The target is a HAD family phosphatase from Bacillota.

Target sequence: MTKRQKNIIKKPELVLIDFDGVISKNSVQLNIESAYKFINQYTPIPYEAILGYVKSTISFSMEHTISFLLSSLGIEDKFLGFKQEQAFTKLYDNNLISIENDFYQFLDFCNQNSIRYLVYSSADKEVKRLSTVIDRIGDDSIFNLKGRSKANYNTYLETAEELGINLKKCVYIDDTPLALRTGKLHGMTTVMMINDDFTIKDYKIFSSYIDYKINSFIELLEIFKNNIGLCQ

Starting nanobody, numbered sequentially rather than by an antibody scheme: QVQLQESGGGLVQPGGSLRLSCAASGSISGLAAVGWYRQDPGKGRELVALIWRLGKIHYAGSVKGRFTISRDNAKNTVYLEMSSLKPEDTAVYYCNALDFDDDTDPLQFWGQGTQVTVSS

Here is the predicted structure of the unmutated complex.
Amino acid sequence: MTKRQKNIIKKPELVLIDFDGVISKNSVQLNIESAYKFINQYTPIPYEAILGYVKSTISFSMEHTISFLLSSLGIEDKFLGFKQEQAFTKLYDNNLISIENDFYQFLDFCNQNSIRYLVYSSADKEVKRLSTVIDRIGDDSIFNLKGRSKANYNTYLETAEELGINLKKCVYIDDTPLALRTGKLHGMTTVMMINDDFTIKDYKIFSSYIDYKINSFIELLEIFKNNIGLCQ
Amino acid sequence: QVQLQESGGGLVQPGGSLRLSCAASGSISGLAAVGWYRQDPGKGRELVALIWRLGKIHYAGSVKGRFTISRDNAKNTVYLEMSSLKPEDTAVYYCNALDFDDDTDPLQFWGQGTQVTVSS
């Protein structure tokens, strides 16, 4: 009987941080509402049907889930462009999507200890959806997935090649169990951000692929402090 | 077009409680979300609590465990029950309706605000 070995967190070569549902707390619900508006431009689908589809496919990323739904409806997948044209950047500018102070405290810790981090997202850098975060951390701290799926094994190999990094020395923070499972298969140290968008039952079958579970970046900061031998 | 009117603000001592109400002129059950924001002098508005279309609730970390948002769709009213109030909760509290049927500004529906002051 094969068990996944839990990684002990060590000073990483890179911290990869998902945006939606990790840094941004309302972005999952906002994506579902945006998908509802987008799909209904082509065909009337009840909101509950879209929510039911998303919940039944919880193991996929939001991007993958919506892409599959669009394909099944015969709708060309222009959803990313639709979101970029819609009010997402206005919502961040008006603080609907809260970027909590604990994220920035964690980043300050990383900077003080020369720990590299990147926001690991499919969002186009030219979309102002990330404007608040970009203003604080700089554009060069965003790694654009360019529509590649976090459920795809090869996505992480391509990331490693582009960045010249060893995935086994990376810490990966995401709220999506399938993304974390795939990251763990590459030897990454996996951290699940628990949020109210999905229940704990939604990740139970992936529990062996999750090294740490956190409810906030303060919890992650404490894990790093307790387990990393800090220089000086 | 939804019009929002807040009430229930006031002066309260630390550790005290208040209940804010937000009356809407129309149905709130079809909106993407309804919620409460607050604004300190000289700062932008920050999200306090939000109820999404089918009842999913979000709280800001600073108020989680102390504040409770609820709604009554039959009365088109949103409530914020605030307990264990602290001086840092002092702000103008605004009710907001989020609706994606408006192509230009999903946050266009704001109330007038109600002052909450927590002072010993």

All structures and binding effects described here are predicted by computation, and none has been measured in a laboratory.

What does I57L, in the binder's CDR2, do to the starting design?

Prediction: The variant is superior by the score and becomes the parent, the design on which further changes are made. I57 only grazes target D196, and leucine makes no lasting contact. Elsewhere, binder L50 stops packing on target L96, and binder K56 on target D197. These contacts do not explain the gain.

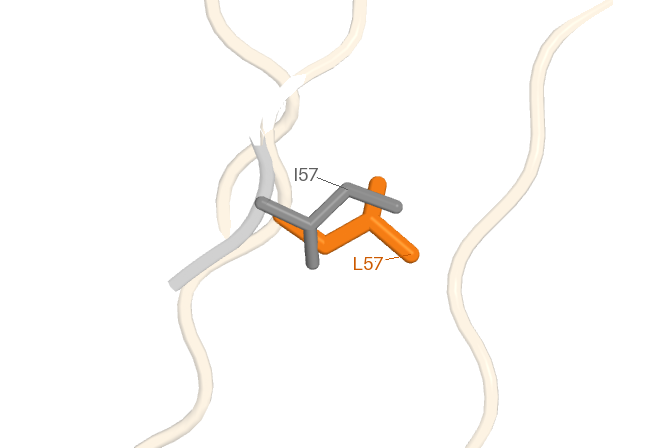
I57L, with the old side chain gray and the new one orange; target residues, blue in close-ups, are too distant to be drawn here. Only one of the repeated predictions is pictured each time, with dashes for its possible hydrogen bonds; only those that persist from model to model count as bonds in the text.

How does the new parent respond to A32H in CDR1?

Prediction: A much weaker binder is expected. Histidine keeps alanine's contact with target E33 and adds a hydrogen bond to it, but binder R53, K56 and P106 lose their packing on target E33, Q29 and K90, respectively. The larger ring may crowd a spot where alanine fits, disturbing more than its hydrogen bond repays.

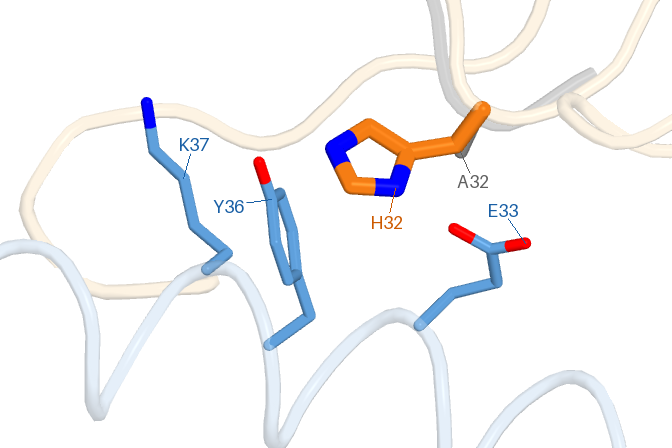
A32H beside target E33, Y36 and K37.

What happens with F100Y + P106F in CDR3?

Prediction: This pair is far inferior by the score. In the parent, F100 lies against target E33, S34, K37 and L91. Tyrosine hydrogen-bonds to E33 but packs only on K37, while binder position 106 shifts from target K90 and L91 to E33, S34 and L91. Binder R53 also loses its salt bridge to E33. The two rings may compete for one patch, though neither change is tested alone.

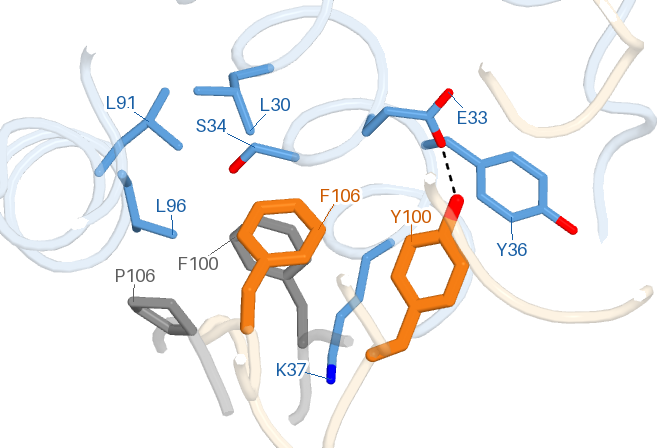
F100Y + P106F among target residues including E33, S34, K37 and L91.

What comes of R53L + D101A, in CDR2 and CDR3?

Prediction: The variant is expected to be a much weaker binder. R53 forms a salt bridge with target E33 and rests against Y36 and Y47, whereas leucine retains only Y36. Binder D101 merely brushes target K37, and alanine has no stable contact. Losing arginine's charge and reach is the likelier cause, but the two effects are not separated.

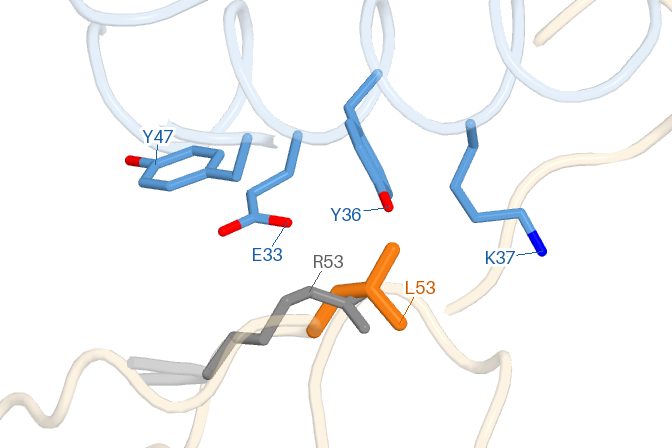
R53L with target E33, Y36, K37 and Y47.

How does F100D in CDR3 fare?

Prediction: By the score, it is far inferior to the parent. The ring that covers target E33, S34, K37 and L91 gives way to a short, charged side chain, and the complex can no longer be modelled reliably. There are no new contacts to interpret, but an acid would plausibly suit neither the acidic E33 nor the nonpolar L91.

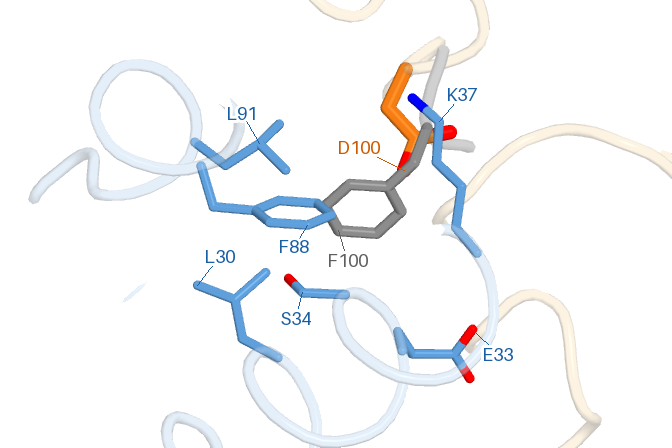
F100D with target L30, E33, S34, K37, F88 and L91.

And F100P, at the same position?

Prediction: Proline is expected to give a much weaker binder. Of phenylalanine's target partners, only K37 remains. Farther along CDR3, D102 loses a backbone hydrogen bond to target Q41, and D105 loses its salt bridge to target K90. Proline offers less surface and restricts the backbone, so it may also reshape the loop.

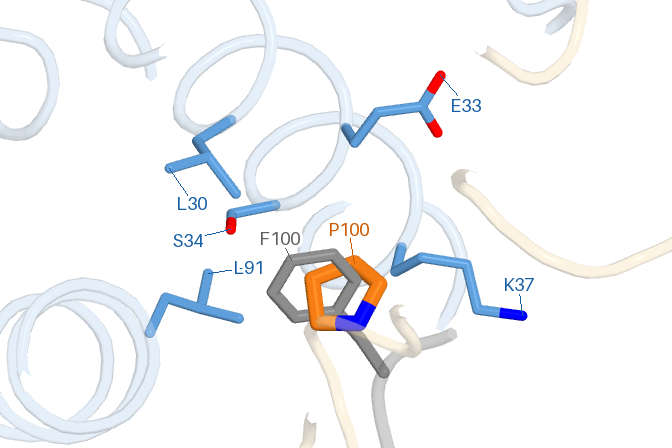
F100P near target L30, E33, S34, K37 and L91.

What is the effect of L54K in CDR2?

Prediction: The variant is about level by the score, and the parent stays. Leucine touches target Y47 and E48, while lysine touches only Y47. Although E48 is acidic, no salt bridge appears, so placing an opposite charge nearby does not ensure a pairing. Lysine's hydrocarbon stem may simply stand in for leucine against the tyrosine.

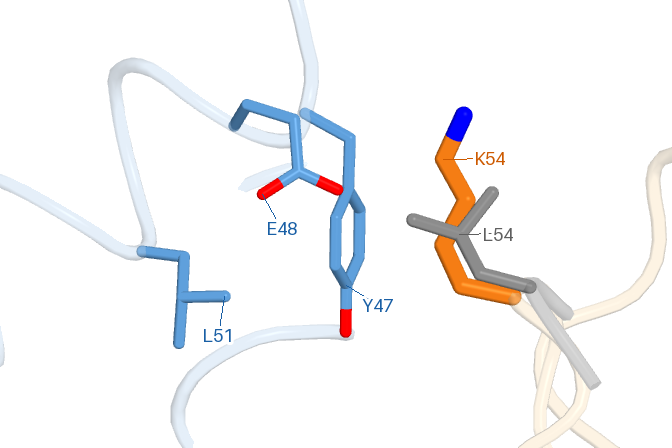
L54K alongside target Y47, E48 and L51.

Where does Y59R + D102Q, in CDR2 and CDR3, leave the design?

Prediction: It is inferior by the score. Y59 has a marginal contact with target E100, and arginine finds no steady partner. Glutamine at binder position 102 still packs on target Q41 but lacks the backbone hydrogen bond seen with aspartate. That loss may matter, though either change could be responsible, and new contacts from binder L47 and L50 to target L96 do not compensate.

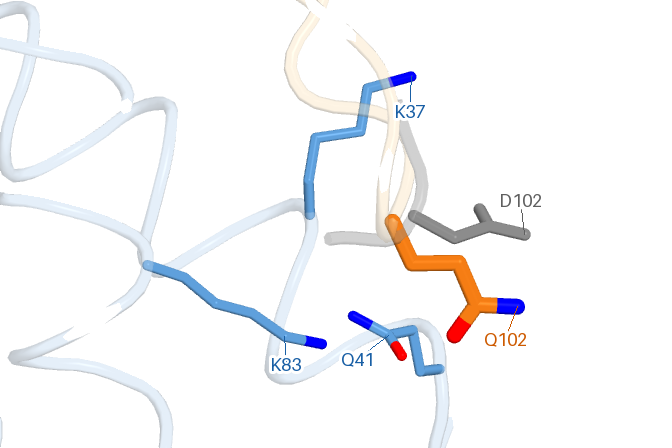
D102Q with target K37, Q41 and K83.

What about K56N + F100T, in CDR2 and CDR3?

Prediction: The expected result is a much weaker binder. In the parent, K56 lies along target Q29 and D196 and forms a salt bridge with D197, while F100 covers the patch around target S34. The variant has no dependable modelled placement. It gives up both a positive charge and a broad ring, and their separate costs are unknown.

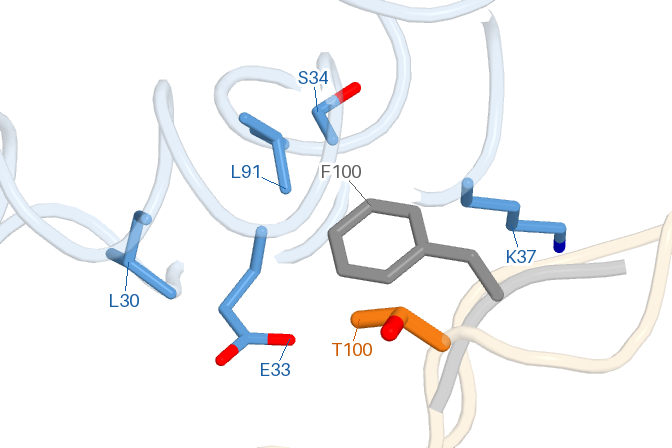
F100T with target L30, E33, S34, K37 and L91.

How does W52L in CDR2 compare with the parent?

Prediction: It comes out inferior by the score. Tryptophan spans target N26, Q29, L30 and E33, whereas leucine reaches only Q29 and L30. Binder K56 also slips off Q29, although binder D103 and T104 gain hydrogen bonds to target K90. A branched aliphatic side chain may fit this helix surface less well than a flat ring.

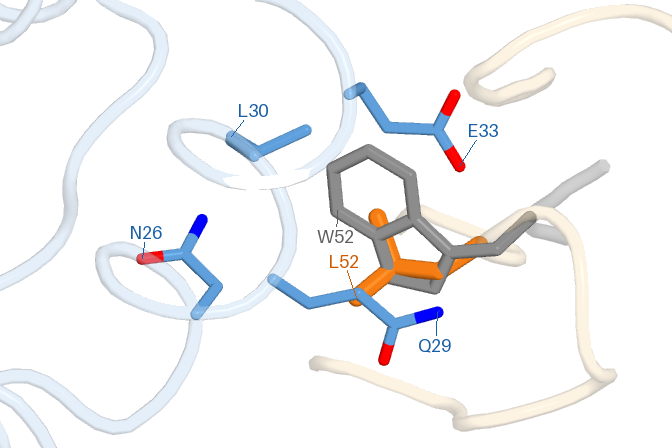
W52L against target N26, Q29, L30 and E33.

What follows from L98I + D101Y in CDR3?

Prediction: This variant is expected to be a weaker binder. Binder L98 packs on target L96, but isoleucine leaves that partner and only skims target L30. Tyrosine at 101, like aspartate, hardly engages target K37, and binder H58 loses contact with target N26. The missing leucine-to-leucine contact is a plausible cause, though L98I is not tested by itself.

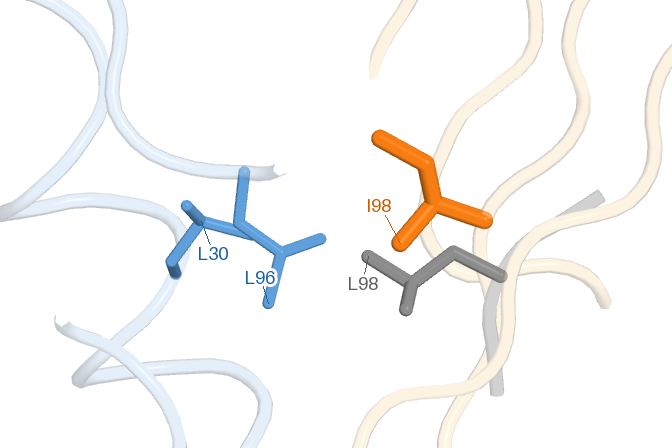
L98I with target L30 and L96.

What does F100G do in CDR3?

Prediction: Glycine makes the design far inferior by the score. No side chain remains to cover target E33, S34, K37 and L91, and the binder's placement is too uncertain to assign contacts. Together with the aspartate and proline results, this suggests that the site depends on phenylalanine's nonpolar bulk.

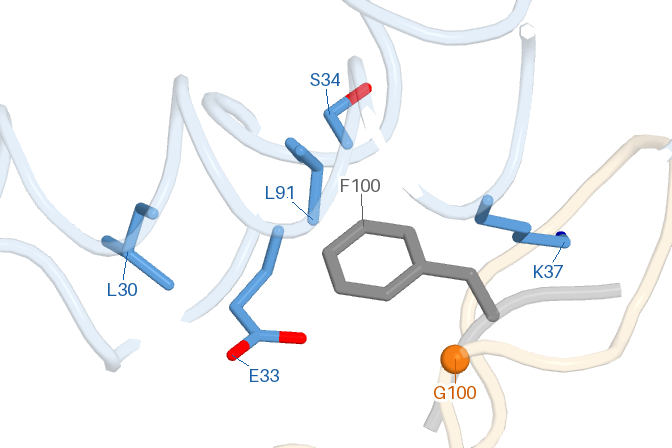
F100G beside target L30, E33, S34, K37 and L91.

How does K56Q + F100I, in CDR2 and CDR3, turn out?

Prediction: A weaker binder is expected. Glutamine loses lysine's salt bridge to target D197 and makes only glancing contacts with Q29, L51 and D197. Isoleucine still packs on target E33 and K37, with a backbone hydrogen bond to K37, but gives up S34 and L91. The drop is smaller than in the other variants at position 100, perhaps because isoleucine partly replaces the ring, though the accompanying change clouds the comparison.

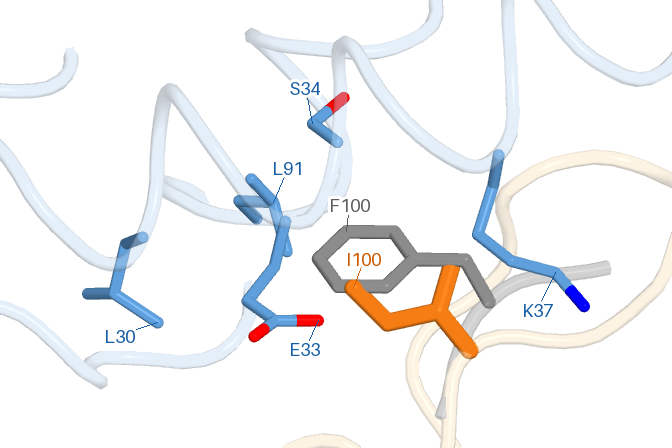
F100I near target L30, E33, S34, K37 and L91.

What results from W52F + L54Y, both in CDR2?

Prediction: The variant is expected to bind about as well as the parent, and neither change is kept. Phenylalanine holds target Q29 and L30 but releases N26 and E33, while tyrosine holds target Y47 but releases E48. W52L has the same reduced contacts at position 52 and fares worse, hinting that an aromatic ring matters there, unless L54Y is offsetting a loss.

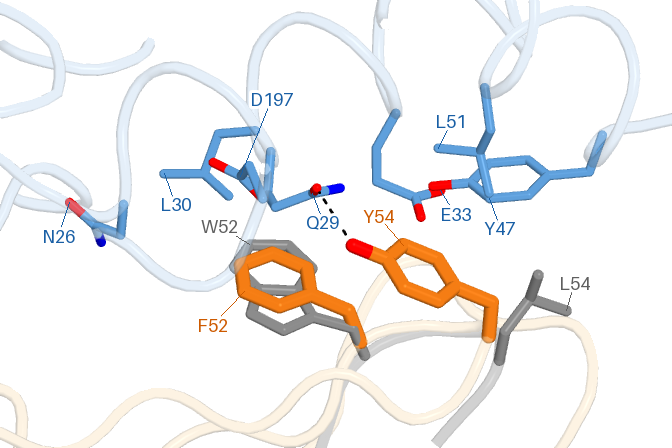
W52F + L54Y among target residues including Q29, L30, E33 and Y47.

What results from W52F + D105N, in CDR2 and CDR3?

Prediction: This pair is superior by the score and becomes the parent, with I57L retained. F52 again sits on target Q29 and L30. At binder position 105, the salt bridge to target K90 becomes a hydrogen bond with packing. Binder H58 gains a hydrogen bond to target S98, and binder K56 packs on target D197.

Binder D103 also gains a backbone hydrogen bond to K90, but that bond appears in variants that do not improve. The contrast with W52F + L54Y suggests that a neutral amide helps the acidic CDR3 settle around K90, although neither change is tested alone.

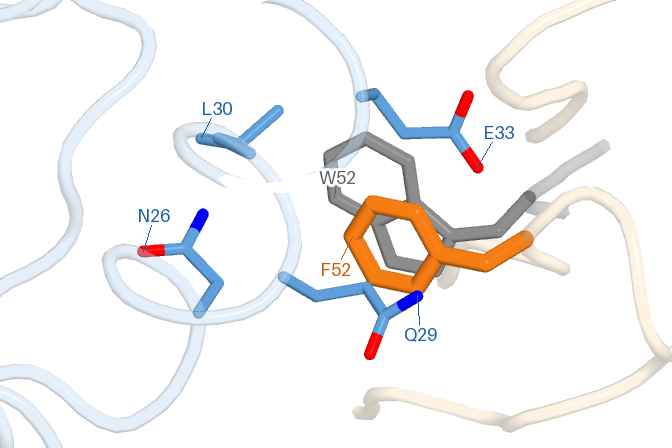
W52F with target N26, Q29, L30 and E33.

How does this parent respond to L57A in CDR2?

Prediction: The score is essentially unchanged, and leucine stays. L57 at most grazes target D196, and alanine has no persistent contact. Binder K56 stops packing on target D197 at little apparent cost. In this parent, position 57 does not seem to need a large side chain.

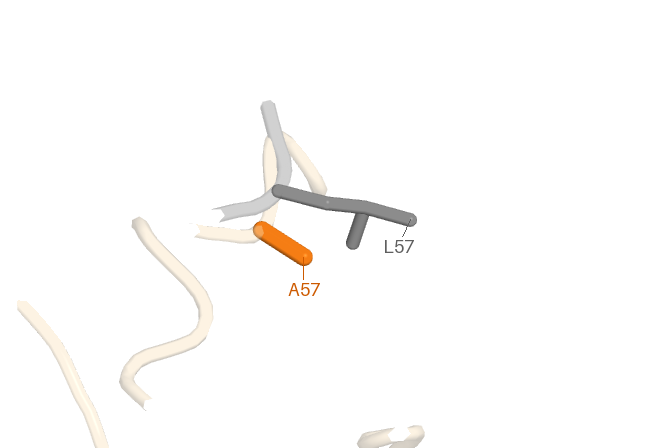
L57A, with no target residue near enough to be drawn.

What happens with R53H + T104Y, in CDR2 and CDR3?

Prediction: The variant is expected to be a weaker binder and is not adopted. Histidine keeps target Y36 and makes a backbone hydrogen bond to E33, but lacks arginine's salt bridge and its contact with Y47. T104 packs on target A87 and hydrogen-bonds to K90, whereas tyrosine lies on F38 and Q41 and hydrogen-bonds to Q41. The bond from binder H58 to target S98 also disappears. The lost salt bridge may contribute, as with R53L, but so may the move away from K90.

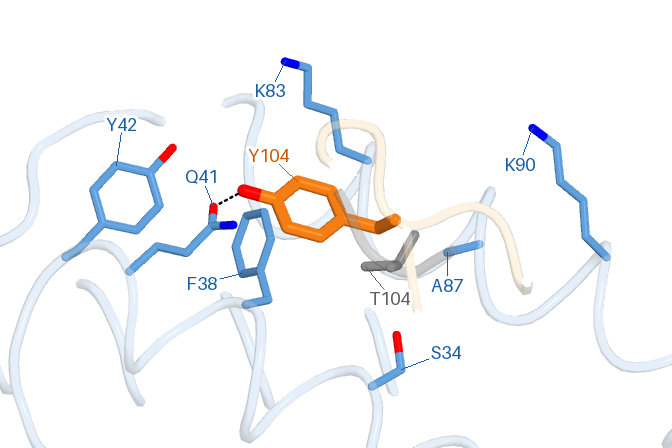
T104Y among target residues including F38, Q41, A87 and K90.

The best design overall carries W52F + I57L + D105N. It is expected to be a much stronger binder than the starting nanobody, and its interface is modelled with confidence.

Final sequence: QVQLQESGGGLVQPGGSLRLSCAASGSISGLAAVGWYRQDPGKGRELVALIFRLGKLHYAGSVKGRFTISRDNAKNTVYLEMSSLKPEDTAVYYCNALDFDDDTNPLQFWGQGTQVTVSS

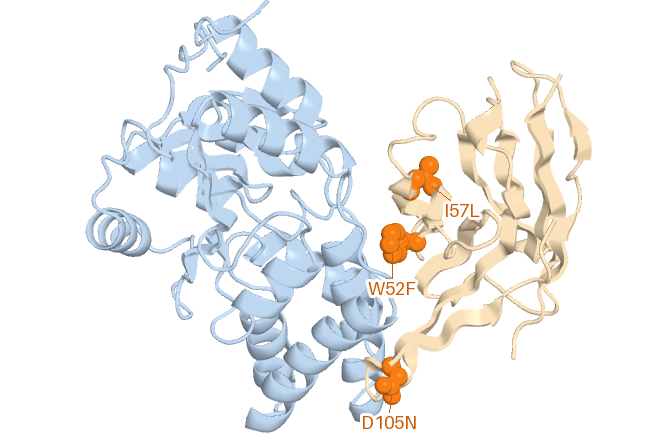
The final complex, with the target pale blue, the binder pale orange and the side chains changed by W52F + I57L + D105N as orange spheres.

What does this target want from a binder?

The predictions favor phenylalanine at binder position 100, spread across target E33, S34, K37 and L91, with leucine at 98 against target L96. In CDR2 they favor long, positive side chains facing the target's acids: R53 for E33 and K56 for D197, although both are only changed in pairs. Position 52 appears to prefer an aromatic ring over target Q29 and L30, and in CDR1, small alanine suits position 32 beside target E33.

Around target K90, the favored design offers hydrogen bonds from T104, N105 and a backbone contact at D103. Binder D99 pairs with target K37, D102 with target Q41 and H58 with target S98. Binder position 54 is more tolerant, and at 57 leucine is preferred to isoleucine, with alanine doing about as well as leucine.

The predictions argue against shrinking or charging F100, putting histidine's bulk at 32, placing leucine at 52, or giving up the CDR2 salt bridges. They also caution against judging a change by one new hydrogen bond, since several variants gain one, lose packing elsewhere and end up inferior by the score.